Student: Which surface of the target, a VapC family toxin from a type II toxin-antitoxin system of an uncultured Caulobacter, does this nanobody cover?

The target sequence is MNYVLDASMALAMLFDDEVTAETEMALDIVAEVGAVVPSLWRLEVANALRSAALRRRYDIGSLDAMLDQLKQLPISVDGETDERAWGPTLDLSRTEGLPVYDAAYLELALRLDATLLSCDRDLVARARARGLGVIAP

The starting nanobody is QVQLVESGGGLVRPGGSLRLSCAASGSYFFMYYMGWYRQAPGKQRELVARINRQGSPTYADSVKGRFTISRDNAKNAVYLQMNSLKPEDTAVYYCNARRLGRPEYNYWGQGTQVTVSS

Tutor: A mostly helical patch, with the target's acidic Asp16, Glu24 and Asp28 alongside its nonpolar Leu14, Leu27 and Met66. Numbering is sequential along each chain, not by an antibody scheme. All structures and binding effects here are computed, not measured in a laboratory.

Student: What happens with F30S in CDR1 and Q54N in CDR2?

Tutor: Predicted affinity is lower. Originally, Phe30 rests against target Gln69 and Gln72, while Gln54 touches target Met66 and hydrogen-bonds to the Leu14 backbone. The mutant cannot be placed reliably, and either shortened side chain could be responsible.

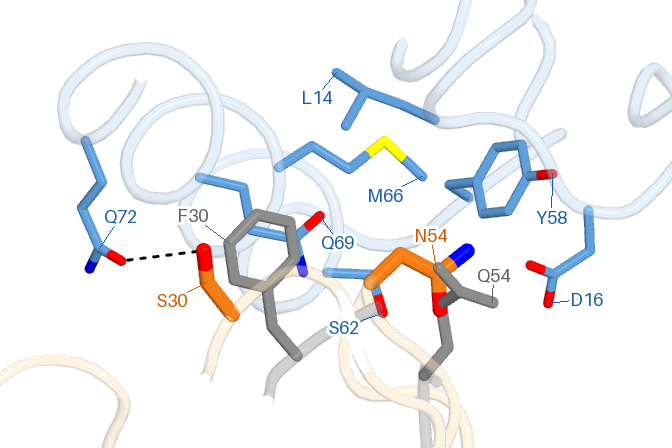
F30S and Q54N near target Leu14, Met66, Gln69 and Gln72, with old side chains gray, new ones orange and target residues blue. These views use one predicted model apiece and draw its polar contacts as dashes; only those that persist from model to model count as bonds in the text.

Student: And Y28I in CDR1 with R53N in CDR2?

Tutor: This pair ranks worse. It removes Tyr28's hydrogen bond to the backbone of target Ala31 and Arg53's salt bridge to target Glu24. The new binding position is uncertain, and the two effects cannot be separated.

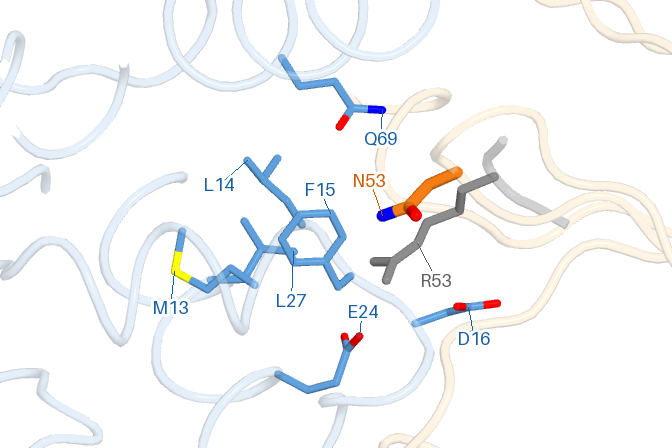
R53N near target Leu14, Asp16 and Glu24.

Student: What about F30Y with Y33F, both in CDR1?

Tutor: A predicted loss, with no dependable pose. Tyr33 hydrogen-bonds to target Asp16 through a hydroxyl that phenylalanine lacks, though the hydroxyl added at position 30 could also matter.

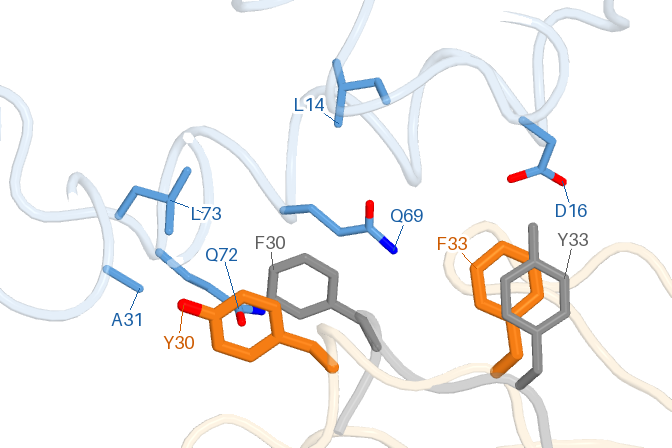
F30Y and Y33F near target Asp16, Gln69 and Gln72.

Student: How does R53E do alone?

Tutor: It is expected to reduce affinity. The docking is unclear, but replacing the salt bridge to target Glu24 with like charges plausibly causes repulsion.

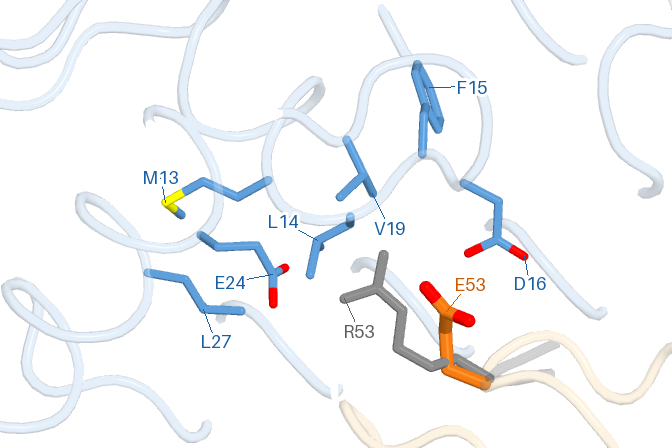
R53E, laid onto the earlier design's pose, near target Asp16 and Glu24.

Student: What does G101A do in CDR3?

Tutor: Predicted affinity is higher, making this the best design so far. Gly101 only grazes target Val19, Ala21 and Glu24, whereas alanine sits against Thr20 and Glu24 and hydrogen-bonds to Glu24 through its backbone. The methyl probably fills space and steadies the loop. The binder's Arg53 also gains a hydrogen bond to the backbone of target Leu14.

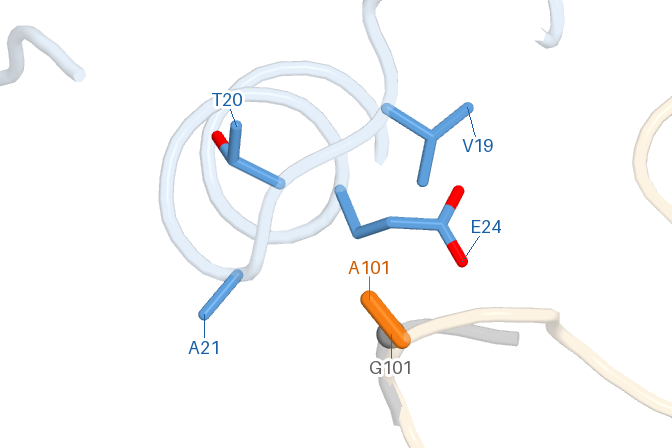
G101A near target Val19, Thr20, Ala21 and Glu24.

Student: With Ala101 kept, how does Y33N fare?

Tutor: It ranks worse, and its placement is unresolved. Tyr33 both leans on target Asp16 and hydrogen-bonds to it. Asparagine is polar too, but probably too short to do the same.

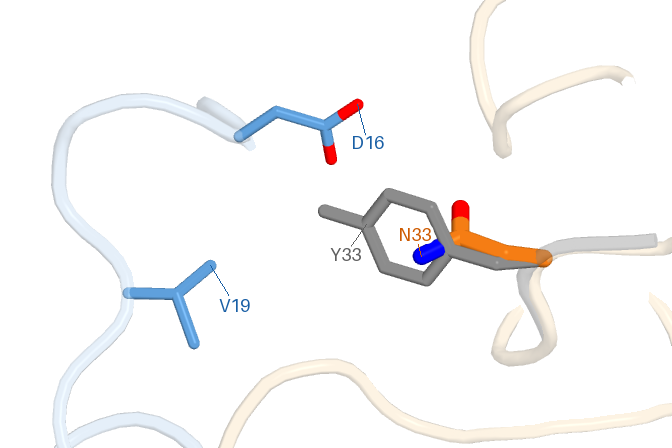
Y33N near target Asp16 and Val19.

Student: And R53D together with A101E?

Tutor: A large predicted loss, leaving no trustworthy pose. In the best design so far, Arg53 pairs with target Asp16 and hydrogen-bonds to the Met13 and Leu14 backbones, while Ala101 lies against target Glu24. Both mutations bring negative charge to an acidic surface, so either may be repelled.

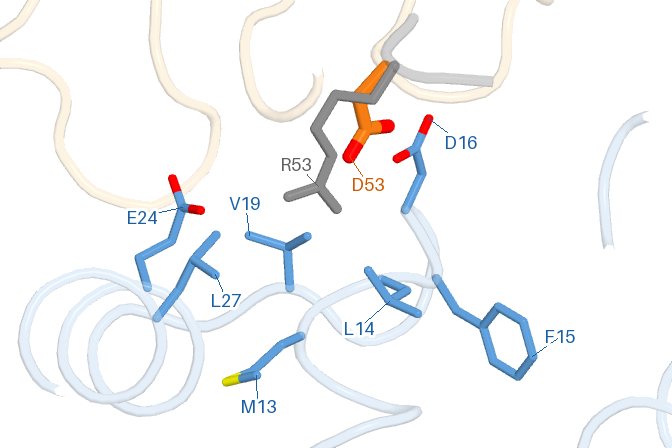
R53D, laid onto the earlier design's pose, near target Met13, Leu14 and Asp16.

Student: What about R99V in CDR3?

Tutor: Predicted affinity is far lower. Arg99 forms salt bridges with target Glu24 and Asp28 and hydrogen-bonds to the Glu24 backbone. Valine's short, nonpolar side chain can do neither, and no convincing complex emerges.

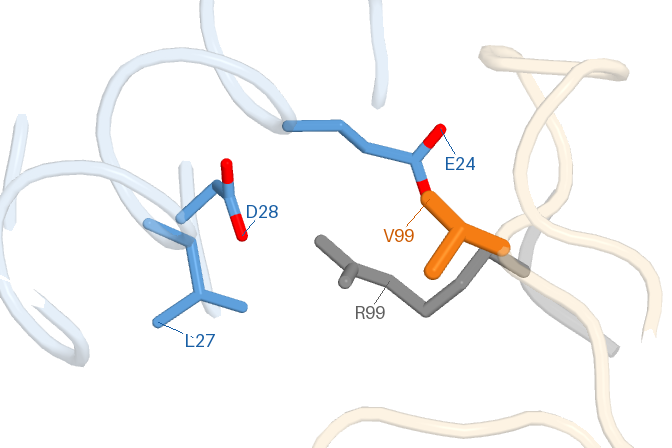
R99V near target Glu24, Leu27 and Asp28.

Student: How does R53Y compare?

Tutor: It ranks worse. Tyrosine keeps the contact with target Leu14 and the main-chain bond to Gln69, but loses the Asp16 salt bridge and the bonds to the Met13 and Leu14 backbones. Bulk apparently cannot replace arginine's charge and hydrogen-bond donors.

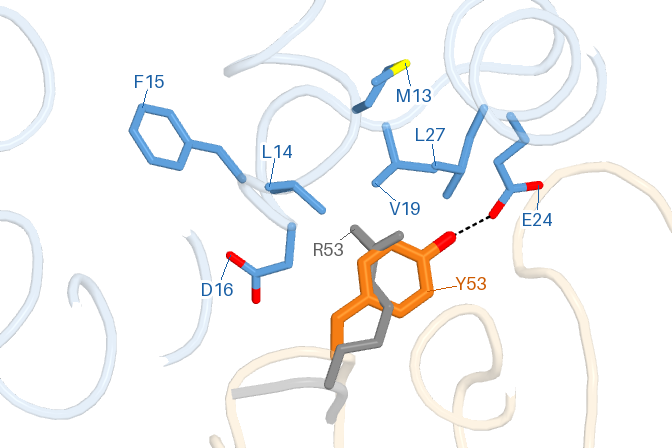
R53Y near target Met13, Leu14 and Asp16.

Student: And R99T?

Tutor: It is predicted to be harmful, though less so than valine. Threonine manages a hydrogen bond to target Glu24, which may soften the loss, but the salt bridges disappear.

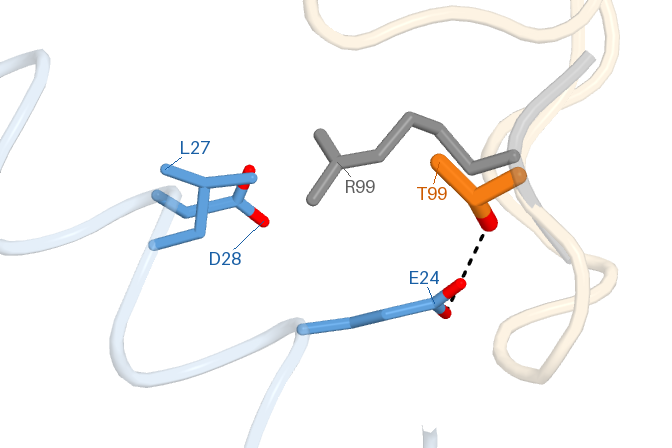
R99T near target Glu24 and Asp28.

Student: What follows from F30A?

Tutor: Lower predicted affinity. Phe30's ring covers target Gln69, Gln72 and Leu73, whereas alanine merely brushes the glutamines. The binder's Tyr28 shifts toward those glutamines, evidently without compensating, and its Asn52 loses hold of target Asp16.

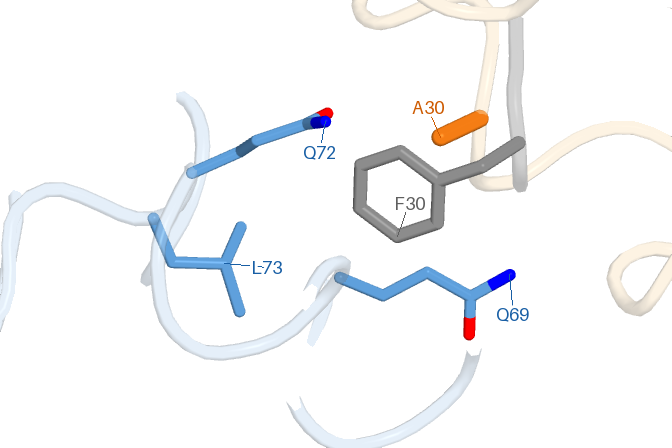
F30A near target Gln69, Gln72 and Leu73.

Student: What does Q54F do?

Tutor: It is expected to enhance affinity and is carried forward. Glutamine's hydrogen bond to the backbone of target Leu14 goes, but the ring spreads across Leu14, Ala65, Met66 and Gln69. Burying this largely nonpolar patch seems worth more than the bond.

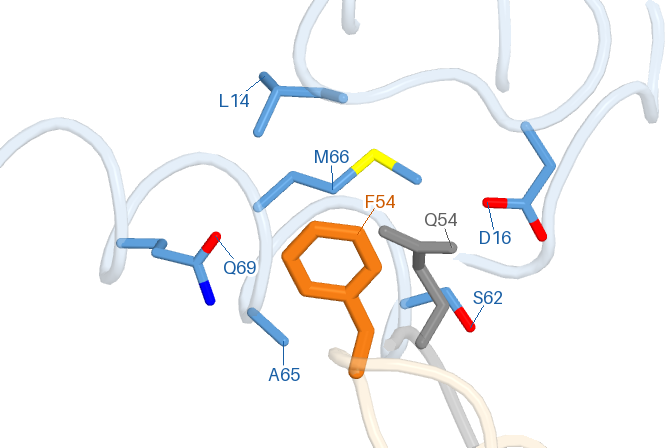
Q54F near target Leu14, Ala65, Met66 and Gln69.

Student: And adding N52K in CDR2 with Y105F in CDR3?

Tutor: A predicted gain, so both stay. Lys52, like the asparagine, only skims target Asp16, and position 105 makes no lasting contact with either side chain. Elsewhere, the binder's Arg53 regains its bonds to target Leu14 and Asp16, and its Gly55 backbone bonds to target Ser62. Extra positive charge may suit this surface, but neither mutation can be credited alone.

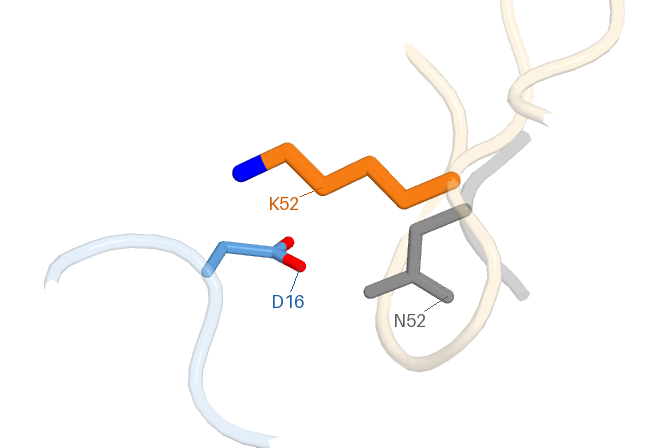
N52K near target Asp16.

Student: What about R102G in CDR3?

Tutor: It ranks far worse. Arg102 lies along target Ala21 and Glu24, bonds to Glu24 through its backbone and forms a salt bridge with Asp28. Glycine holds none of these contacts and may also loosen the loop.

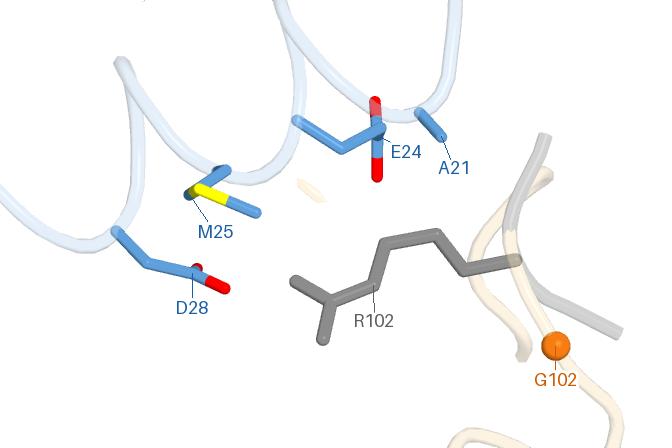
R102G near target Ala21, Glu24 and Asp28.

Student: How does M31A in CDR1 fare?

Tutor: It is predicted to be harmless but no better, so Met31 stays. Methionine rests on target Leu27, which alanine hardly reaches. That contact may be dispensable, or offset by changes such as a new salt bridge from the binder's Lys52 to target Asp16.

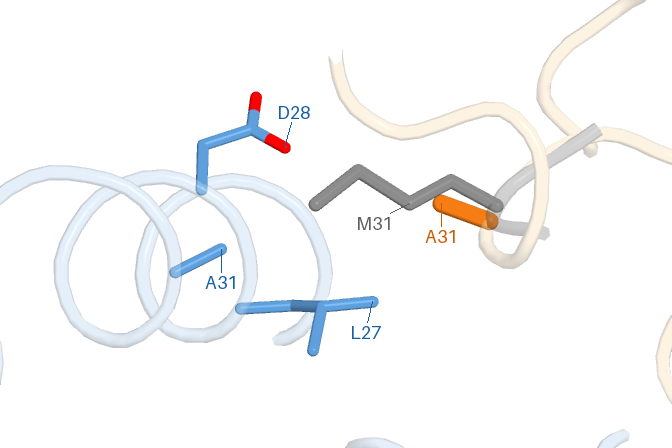
M31A near target Leu27, Asp28 and Ala31.

Student: And F30M?

Tutor: Predicted affinity drops. Phe30 now spans target Leu27, Gln69 and Leu73, while methionine retains only Gln69. A flexible chain seems to cover this surface less well than a broad ring.

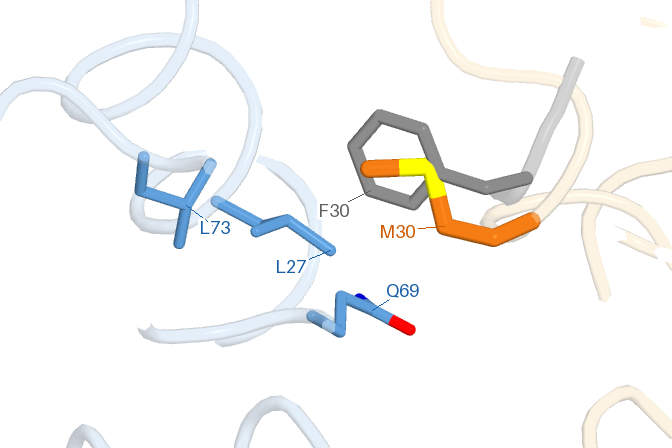
F30M near target Leu27, Gln69 and Leu73.

Student: What happens with F54L?

Tutor: A predicted loss. Leucine keeps target Met66 and picks up Tyr58, but gives up Leu14, Ala65 and Gln69. Being nonpolar is apparently not enough, and the ring's size and shape probably count.

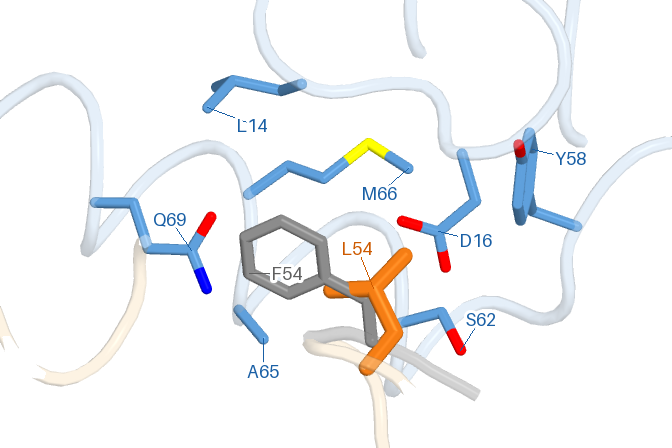
F54L near target Leu14, Tyr58, Ala65, Met66 and Gln69.

Student: And P103T in CDR3?

Tutor: It is predicted to be helpful and is kept. Neither proline nor threonine makes steady contact with the target, but neighboring Arg102 gains a salt bridge to target Glu24 and a hydrogen bond to its backbone. The binder's backbone bond to target Ser62 also moves from Gly55 to Phe54. Removing proline's constraint may let the loop settle better.

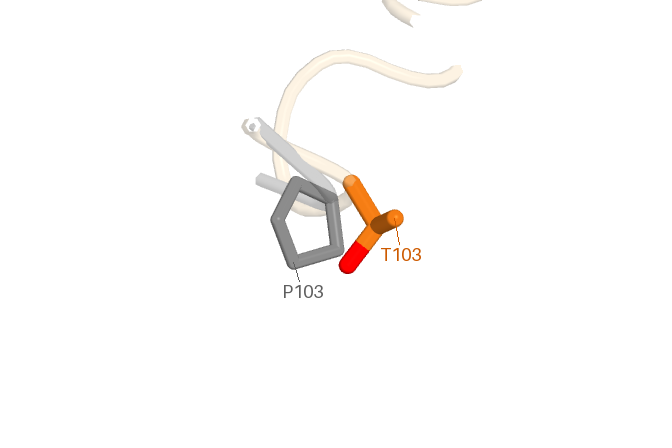
P103T, with no target residue close enough to be drawn.

Student: Which design comes out best overall?

Tutor: The one carrying N52K, Q54F, G101A, P103T and Y105F. It ranks far better than the start, and its interface is confidently predicted.

Its sequence is QVQLVESGGGLVRPGGSLRLSCAASGSYFFMYYMGWYRQAPGKQRELVARIKRFGSPTYADSVKGRFTISRDNAKNAVYLQMNSLKPEDTAVYYCNARRLARTEFNYWGQGTQVTVSS

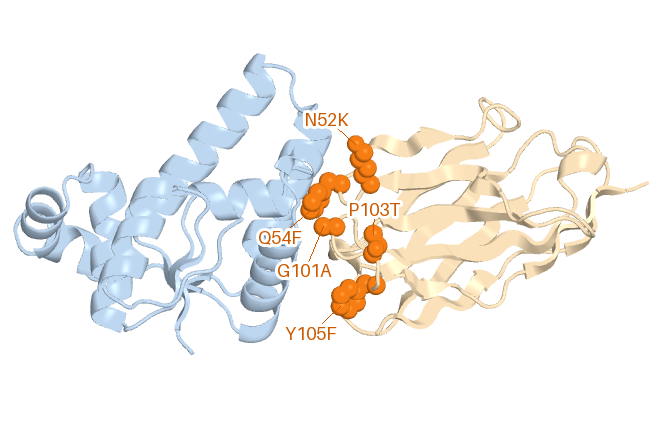
The final complex, with the target pale blue, the binder pale orange and side chains that differ from the start as orange spheres.

Student: So what does this target want from a binder?

Tutor: The predictions favor long, positive side chains against its acids: Arg99 and Arg102 at target Glu24 and Asp28, and Arg53 at target Asp16, which Tyr33 also hydrogen-bonds. They favor phenylalanine at binder position 30, over target Leu27 and Gln69, and at 54, over target Leu14, Ala65, Met66 and Gln69. Alanine suits position 101, threonine is preferred to proline at 103, and position 31 tolerates trimming. They disfavor negative charge facing the acidic patch, replacing those arginines, and exchanging the rings at 30, 33 or 54 for smaller or more flexible side chains.